Student: The target is a bacterial DUF433 domain-containing protein: MKVRKRTELGQYIVADPDICHGQLTFKGTRIMVKSVLYYVAKDKDWDWIAQEYDGSVKREAIAEAVALANDALLEKMGEQRRAA

The starting antibody Fv, numbered sequentially along each chain, is: VH: DVQLQESGPSLVKPSQTLSLTCSVTGDSITRGFWSWIRKFPGNRLEYMGFVSYRGSTDYNPSLKSRISITRDTSKNQYYLDLNSVTTEDTATYYCANLQRSYWGQGTLVTVSA VL: DIVLTQSPATLSVTPGNSVSLSCRASQSVFEALHWYQQKSHESPRLLIKYASTLESGIPSRFSGSGSGTDFTLSINSVETEDFGMYFCQQNLEDPYTFGGGTKLEIK

Backbone model:
Amino acid sequence: MKVRKRTELGQYIVADPDICHGQLTFKGTRIMVKSVLYYVAKDKDWDWIAQEYDGSVKREAIAEAVALANDALLEKMGEQRRAA
Amino acid sequence: DVQLQESGPSLVKPSQTLSLTCSVTGDSITRGFWSWIRKFPGNRLEYMGFVSYRGSTDYNPSLKSRISITRDTSKNQYYLDLNSVTTEDTATYYCANLQRSYWGQGTLVTVSA
Amino acid sequence: DIVLTQSPATLSVTPGNSVSLSCRASQSVFEALHWYQQKSHESPRLLIKYASTLESGIPSRFSGSGSGTDFTLSINSVETEDFGMYFCQQNLEDPYTFGGGTKLEIK
């Protein structure tokens, strides 16, 4: 689903309608979060992932993407994500 | 001025092991991911696998039972061993660091009796 | 394995004209589609990474577009040094795969 205005989902991740049709990307880049999460799911070394994007996606950004994915999964199943 | 150079025999008999060396200068193989790629007659390229900065490996499943990629950090070299070769393994073999866009010049290995 | 189908197999062009090369993936590779050039007796040279990002040192007459399954490499005003083979490559799904190539030759 595309957003109508720029929405920051955390420190590193944004949905900007002018970038990649509003898909989730890492701030200041056109690198899509879905691609990074796909690599994580394939057990790619996180240093490999960071090097793939010349350091534009740091380990902390990868961790944020995973955390957001966990939050979204919990919300879909009707569970509360506020258990922080 | 990073250079990768393949070396090894240009002729291997069927059923033997194809063994190649990639010598790396200008960068250390203790950083990054170091691959082998081959190009068959007819211009088909195949990714074979890598060895990582920690010595871990990732192999193309089609080669998994026959391939070994190893390294010697003291010589700054990494190696390809492909067991039980057939004439279908005839190809030009490249060592490469795909993320840094480093490629060797390639070496042709012919498998024939 | 993800099959990358490149078309046309051969493209004849007069220097100064522009061309587009197609790469189609058998399933979505998101944006993880890269373009290489390979001239006779040389190693592959990366031109475009992640569909549209121009590699450092590559002339701006090269550009890439597409996502998912359909990708295009465009060369604006082809120069004589551009003739050779062009390959697409995906690295989203293991194993990484290459397309069969497009030969760009002088008309």
């Amino acid at each position: 689903m595309k957003v109508r205005k720029r929405t920051e989902l955390g420190q590193y991740i944004v949905a900007d309608p002018d970038i990649c049709h509003g898909q989730l990307t890492f701030k200041g880049t056109r690198i899509m979060v879905k691609s990074v999460l796909y690599y994580v799911a394939k057990d790619k070394d996180w240093d490999w992932i960071a090097q793939e994007y010349d350091g534009s996606v740091k380990r902390e950004a990868i961790a944020e993407a995973v955390a957001l994915a966990n939050d979204a999964l919990l919300e879909k199943m009707g569970e509360q994500r506020r258990a922080a | 001025d990073v250079q990768l150079q393949e070396s090894g025999p240009s002729l291997v008999k069927p059923s033997q092991t194809l063994s190649l060396t990639c010598s790396v200068t200008g960068d250390s193989i203790t950083r990054g991911f170091w691959s082998w790629i081959r190009k068959f007659p007819g211009n088909r390229l195949e990714y074979m696998g890598f060895v990582s900065y920690r010595g871990s490996t990732d192999y193309n499943p089609s080669l998994k039972s026959r391939i070994s990629i190893t390294r010697d950090t003291s010589k700054n070299q990494y190696y390809l061993d492909l067991n039980s070769v057939t004439t279908e393994d005839t190809a030009t073999y490249y060592c490469a660091n795909l993320q840094r866009s480093y490629w060797g010049q390639g070496t042709l290995v012919t498998v024939s009796a | 394995d993800i099959v990358l189908t490149q078309s046309p197999a051969t493209l004849s062009v007069t220097p100064g004209n522009s061309v587009s090369l197609s790469c189609r993936a058998s399933q979505s590779v998101f944006e993880a589609l890269h373009w290489y050039q390979q001239k006779s007796h040389e190693s592959p040279r990366l031109l475009i990474k992640y569909a549209s990002t121009l590699e450092s040192g590559i002339p701006s007459r090269f550009s890439g577009s597409g996502s998912g399954t359909d990708f295009t490499l465009s060369i604006n005003s082809v120069e004589t040094e551009d003739f050779g083979m062009y390959f697409c490559q995906q690295n989203l799904e293991d194993p990484y795969t290459f397309g069969g190539g497009t030969k760009l030759e002088i008309k």

Tutor: All structures and binding outcomes here are computed predictions, and none has been measured.

Student: Would L:Y50M/L:E93K be worth keeping?

Tutor: No, predicted binding declines sharply. In the starting design, our first baseline, L:Y50 in CDR-L2 hydrogen-bonds to the target's E52 and rests against Y53, while L:E93 in CDR-L3 forms a salt bridge with K42. The variant cannot be placed reliably. Losing the ring could hurt, as could facing one lysine with another.

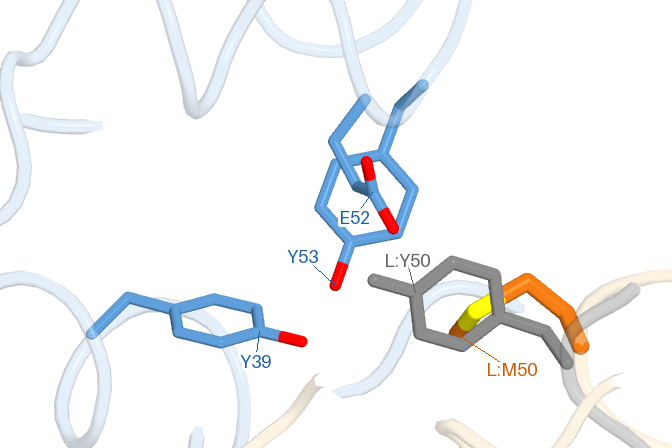
L:Y50M, overlaid on the earlier pose near Y39, E52 and Y53, with the old side chain gray, the new one orange and target residues blue. Here and below, any dashes link polar atoms that lie close in one sampled model; the text follows the consensus of the predictions, so the two can differ.

Student: What does H:F33L/H:D58E do to binding?

Tutor: Decline, the prediction says. H:F33 in CDR-H1 lies against the target's W48 and Q51, whereas H:D58 has no consistent partner. The variant's position is uncertain. I suspect leucine covers W48 less well than a flat ring does, but the swaps aren't separated.

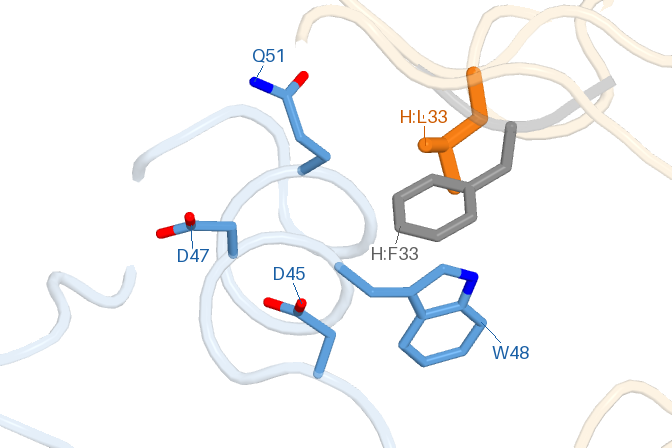
H:F33L beside the target's D45, D47, W48 and Q51.

Student: Is the binder improved by L:Y50F?

Tutor: It appears so in the model, and this becomes the baseline. Removing the hydroxyl gives up the hydrogen bond to E52, but the ring stays against E52 and Y53 and now meets Y39 too. This tyrosine-lined patch seems to value ring contact above that bond.

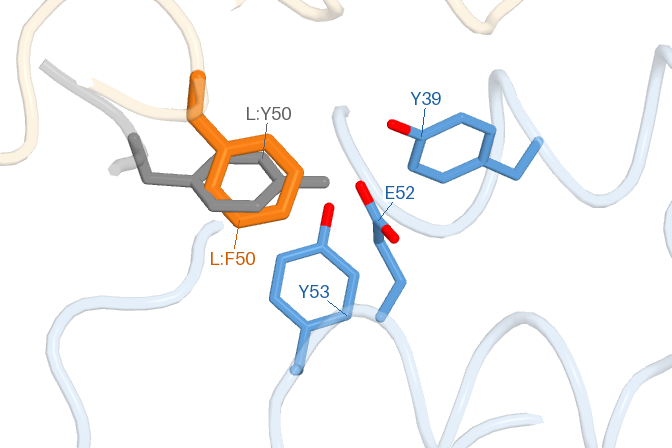
L:Y50F with the target's Y39, E52 and Y53.

Student: Can you tell me whether L:F30L/L:F50Y damages the interface?

Tutor: Yes, predicted binding suffers. L:F30 in CDR-L1 leans on Y38, but leucine only grazes K34 and S35. The restored tyrosine hydrogen-bonds to Y39 and E52, while L:A32 and L:N91 lose their packing against Y39. Tyrosine was already the weaker choice at L:50, so the leucine's share is unclear.

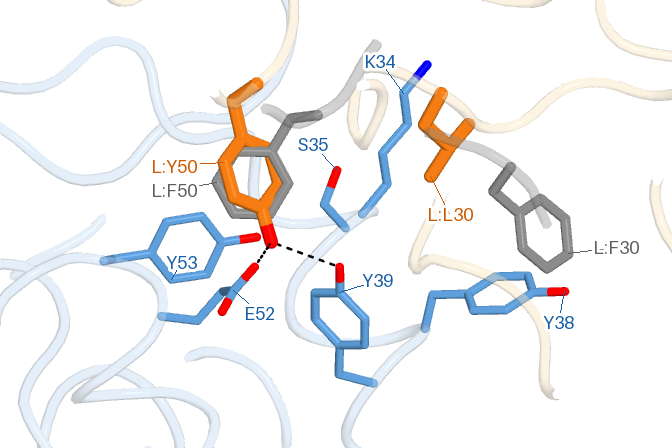
L:F30L/L:F50Y among the target's K34, S35, Y38, Y39, E52 and Y53.

Student: Does L:L92N show enhanced affinity over the baseline?

Tutor: No, predicted affinity is greatly diminished. L:L92 in CDR-L3 nestles against Y38, Y39 and K42, and its backbone hydrogen-bonds to K44. With asparagine, no dependable binding arrangement emerges. The two side chains are similar in size, so those aromatic rings probably need a nonpolar neighbor.

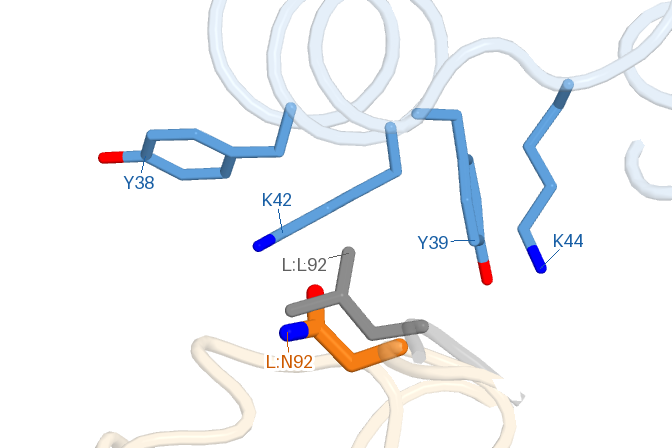
L:L92N, overlaid on the earlier pose near Y38, Y39, K42 and K44.

Student: If we adopted L:A32M/L:N91R, would it be worth keeping?

Tutor: Yes, predicted binding improves, giving a new baseline. In CDR-L1, alanine touched only Y39, whereas methionine spans S35, Y39 and Y53. In CDR-L3, L:N91 hydrogen-bonded to Y39 and E52; arginine holds Y39 through its backbone and forms a salt bridge with E52. Broader nonpolar contact and charge pairing could each help, although L:L92 loses its contacts with K42 and K44.

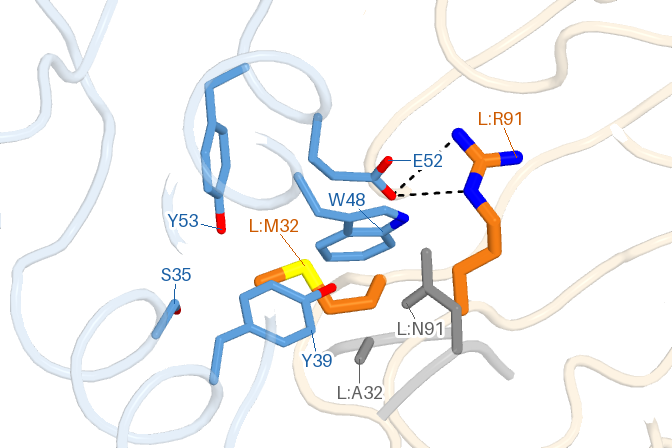
L:A32M/L:N91R with the target's S35, Y39, W48, E52 and Y53.

Student: Give me a verdict on the effect of H:Q99E/L:F50Y.

Tutor: Decline, and the predicted drop is large. H:Q99 in CDR-H3 sits against W48, Q51 and E52, hydrogen-bonding to E52 and the W48 backbone. The variant has no trustworthy placement. Glutamate cannot donate those bonds and may repel E52, though the less favored L:50 tyrosine is also back.

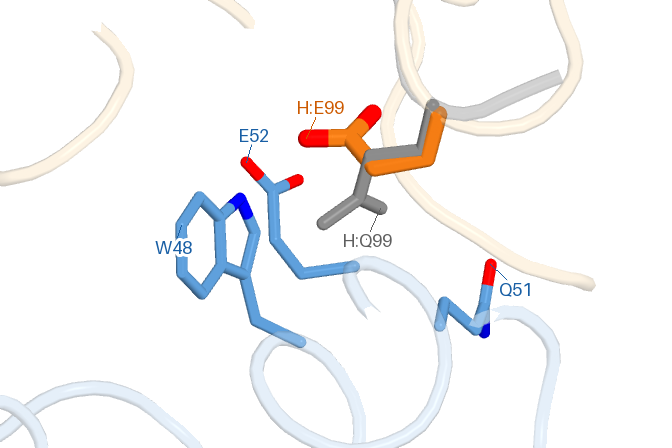
H:Q99E, overlaid on the earlier pose near W48, Q51 and E52.

Student: Does H:R31S improve the binder?

Tutor: It appears not; predicted binding is about the same. Neither residue at this CDR-H1 position makes lasting contact with the target. H:R100 picks up a hydrogen bond to Q51 without evident benefit, and the baseline stands.

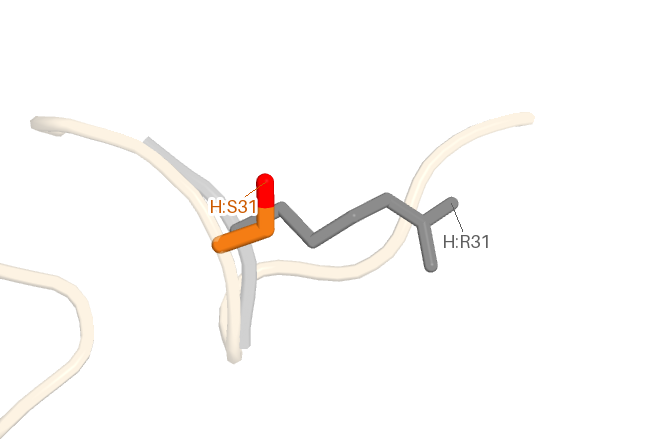
H:R31S, with no target residue near enough to draw.

Student: Would L:M32R damage the interface?

Tutor: Yes, predicted binding suffers badly. Methionine lay against S35, Y39 and Y53. Arginine leaves S35 but hydrogen-bonds to both tyrosines and forms a salt bridge with E52, so the contacts alone don't explain the loss. Perhaps burying a second positive charge is costly when L:R91 already pairs with E52.

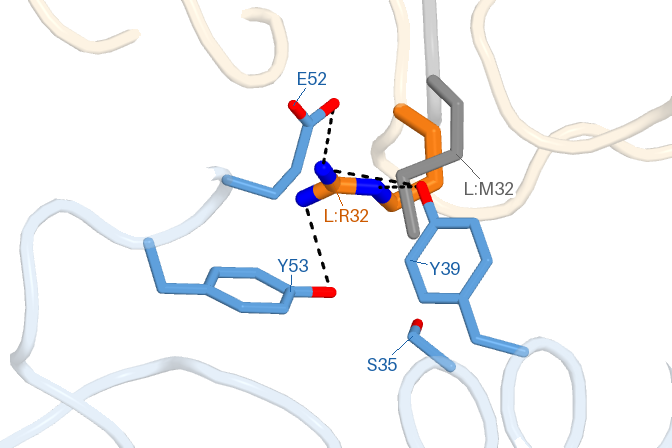
L:M32R with the target's S35, Y39, E52 and Y53.

Student: Is affinity enhanced with H:G32R?

Tutor: No, it is predicted to be comparable, so the baseline stays. Glycine and arginine alike only brush Q51 from CDR-H1. The H:R31 backbone gains a hydrogen bond to Q51, and H:R100 replaces L:K49 as the salt-bridge partner of D54, which may be an even trade.

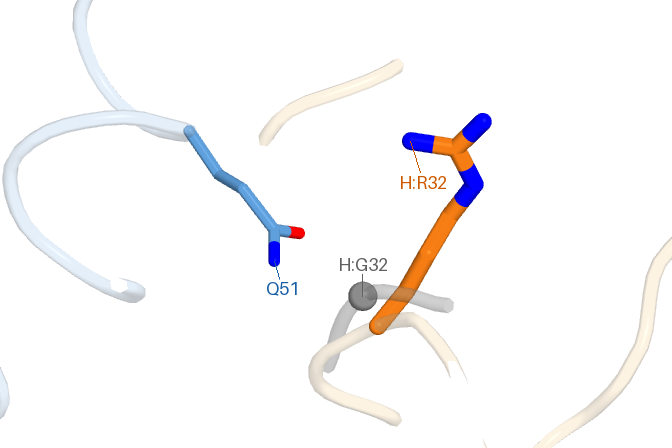
H:G32R near the target's Q51.

Student: Would H:G32R/H:Y53Q/H:Q99F be worth adopting?

Tutor: No, predicted binding falls steeply. H:Y53 in CDR-H2 touched and hydrogen-bonded to D45 and D47; glutamine keeps only a bond to D47. Phenylalanine at H:99 still meets W48, Q51 and E52 but loses both of glutamine's hydrogen bonds. H:G32R was neutral alone, so suspicion falls on the other two, especially the loss of those central bonds.

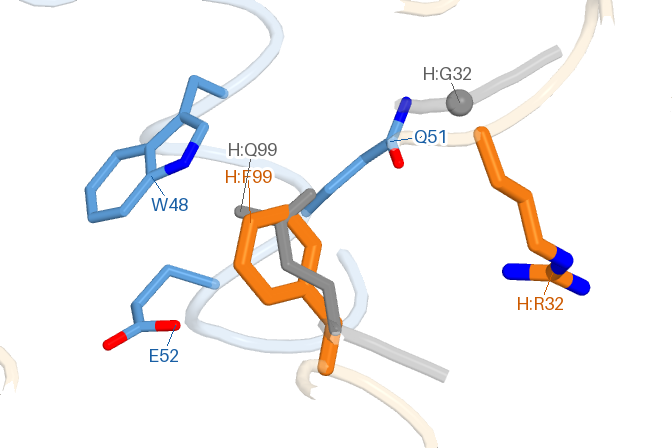
H:G32R/H:Q99F with the target's W48, Q51 and E52.

Student: How would you sum up H:G32R/H:Y53L/H:D58N?

Tutor: Improvement, as modelled, and all three swaps enter the baseline. Leucine rests against D47 without tyrosine's hydrogen bonds to D45 and D47, so those seem dispensable. H:R32 brings the same rearrangement as before, and H:58 still has no regular partner. Removing a negative charge might suit this acidic part of the target, but the contacts don't show what produces the gain.

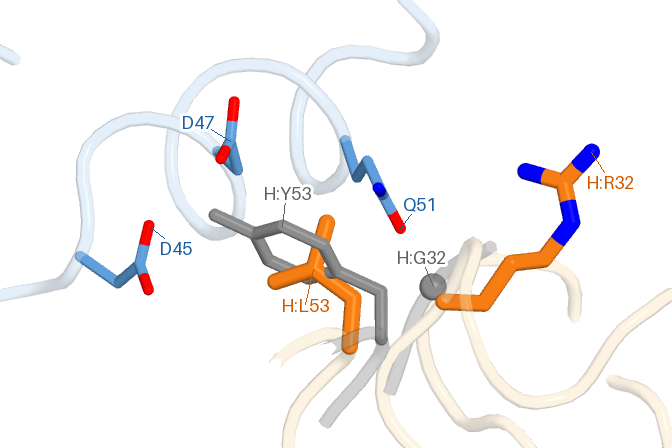
H:G32R/H:Y53L with the target's D45, D47 and Q51.

Student: Is the binder better with H:R54N/L:M32R/L:F50Y?

Tutor: It appears not; predicted binding worsens greatly. H:R54 in CDR-H2 formed salt bridges with D45 and D47, and asparagine holds neither. L:R32 again pairs with E52, and L:Y50 hydrogen-bonds to that residue's backbone. Both light-chain residues have fared worse on their own, so we can't tell what losing the salt bridges costs.

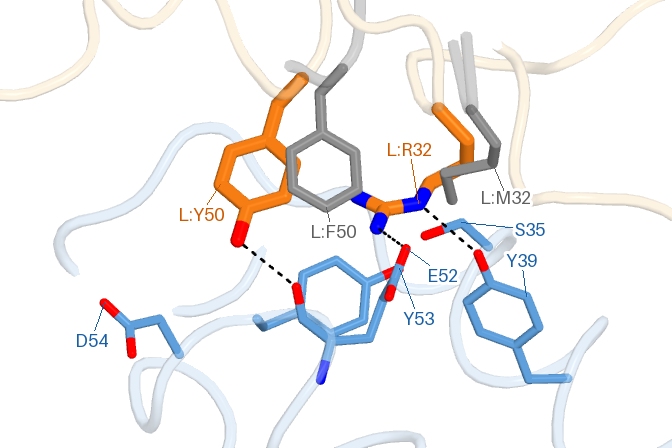
L:M32R/L:F50Y among the target's S35, Y39, E52, Y53 and D54.

Student: Does H:R32Y/H:F33Y/L:M32A harm the interface?

Tutor: No, binding is expected to hold, and the baseline is unchanged. H:32 stays at the fringe of Q51. Tyrosine at H:33 keeps a ring against D47, W48 and Q51 and adds hydrogen bonds to D45 and the W48 backbone. Alanine at L:32 loses S35 and Y53 and scarcely reaches Y39. Gains and losses may cancel, or methionine may contribute little.

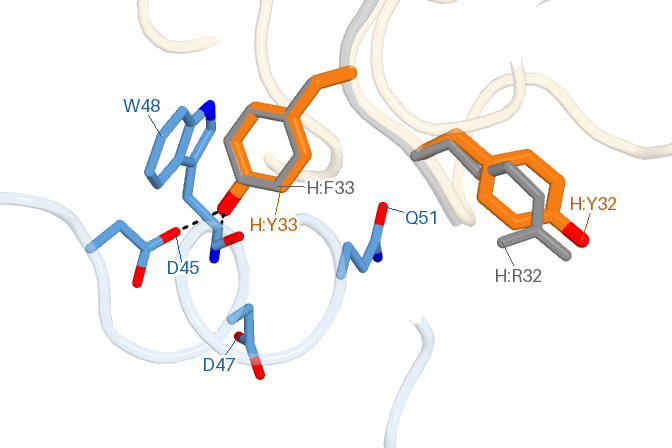
H:R32Y/H:F33Y with the target's D45, D47, W48 and Q51.

Student: Does H:F33T/L:E93I have higher affinity than the baseline?

Tutor: No, computed affinity is much lower. H:F33 covered D45, D47, W48 and Q51, but little threonine reaches only W48. H:F50 also loses contact with that tryptophan, and L:Y96 its hydrogen bond to it. Isoleucine at L:93 still touches Y38 but cannot make glutamate's hydrogen bond to it or the salt bridge with K42. Either swap could be responsible.

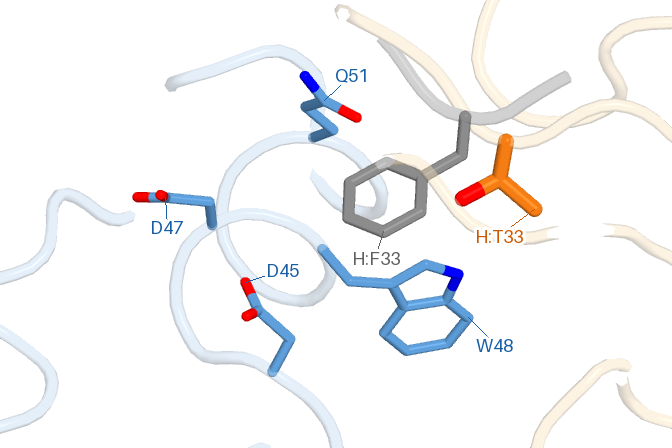
H:F33T with the target's D45, D47, W48 and Q51.

Student: On this baseline, would H:R31S be worth keeping?

Tutor: Not especially; predicted binding barely changes. H:31 now hydrogen-bonds to Q51, but through its backbone, which serine does equally well. That probably explains why the side chain matters so little.

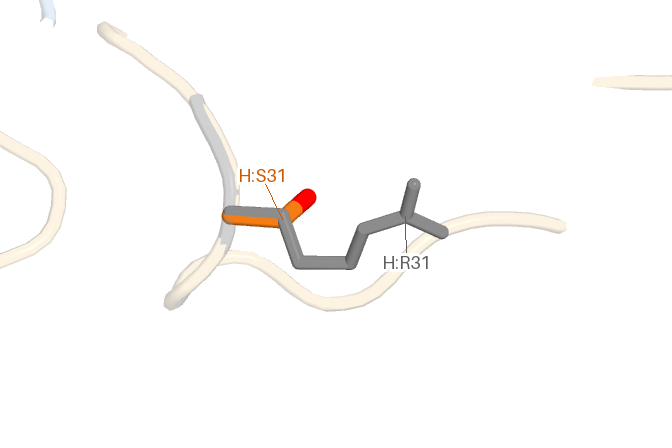
H:R31S, with no target residue within drawing range.

Student: What is your verdict on H:F33R/L:E93K?

Tutor: Decline, by a wide predicted margin. Arginine at H:33 hydrogen-bonds to the W48 backbone and pairs with E52, but gives up the ring's contacts with D45, D47 and Q51. H:Q99 also loses its hold on W48, so the arginine may be displacing it. Lysine at L:93 forfeits the bonds to Y38 and K42 and brings like charges together. Their shares can't be separated.

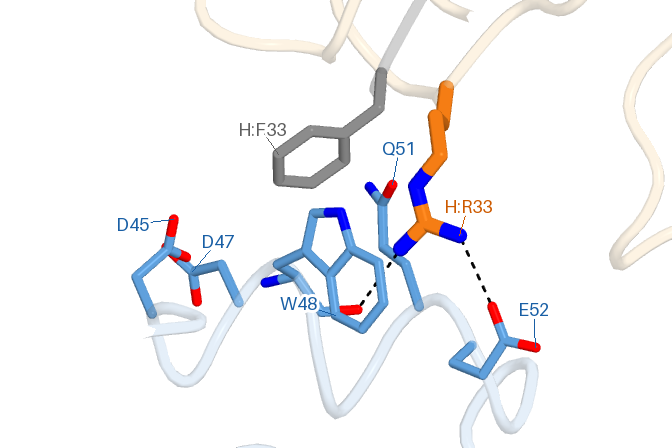
H:F33R with the target's D45, D47, W48, Q51 and E52.

Student: Which design comes out best overall?

Tutor: The one carrying H:G32R/H:Y53L/H:D58N and L:A32M/L:Y50F/L:N91R. It is predicted to bind far better than the start, with a confidently modelled interface: VH: DVQLQESGPSLVKPSQTLSLTCSVTGDSITRRFWSWIRKFPGNRLEYMGFVSLRGSTNYNPSLKSRISITRDTSKNQYYLDLNSVTTEDTATYYCANLQRSYWGQGTLVTVSA VL: DIVLTQSPATLSVTPGNSVSLSCRASQSVFEMLHWYQQKSHESPRLLIKFASTLESGIPSRFSGSGSGTDFTLSINSVETEDFGMYFCQQRLEDPYTFGGGTKLEIK

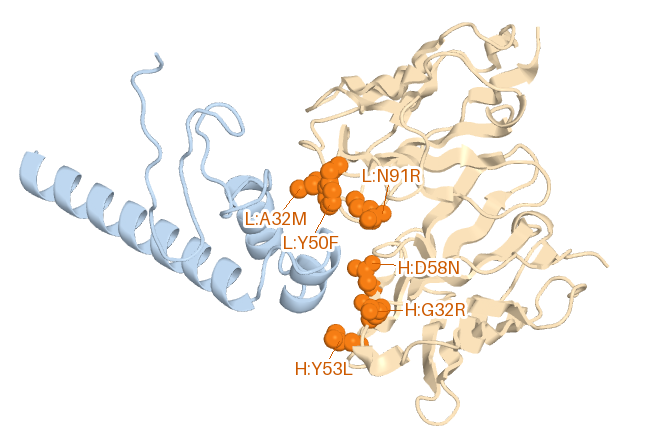
The whole final complex, with the target pale blue, the binder pale orange and side chains that differ from the start as orange spheres.

Student: So what does this target want from a binder?

Tutor: The predictions favor nonpolar side chains against its helical aromatic residues: leucine at L:92 against Y38 and Y39, and phenylalanine at L:50 against Y53. Methionine at L:32 and phenylalanine at L:30 extend that surface, though their individual value is less certain. W48 appears to want an aromatic ring at H:33, with H:F50 and L:Y96 alongside.

Around these, the favored design matches charges and hydrogen bonds: H:Q99 with W48 and E52, L:R91 with E52, H:R54 with D45 and D47, H:R100 with D54, and L:E93 and L:D94 with K42 and K44. Support for these comes from combined swaps or contacts alone. H:31 and H:32 seem tolerant, and H:53 can do without hydrogen bonds.

The predictions argue most directly against asparagine at L:92, arginine at L:32 and tyrosine at L:50. They also caution against losing the H:33 ring, the H:99 amide or the L:93 negative charge. An extra hydrogen bond or salt bridge is no guarantee of better predicted binding, particularly where it replaces a well-fitting nonpolar side chain.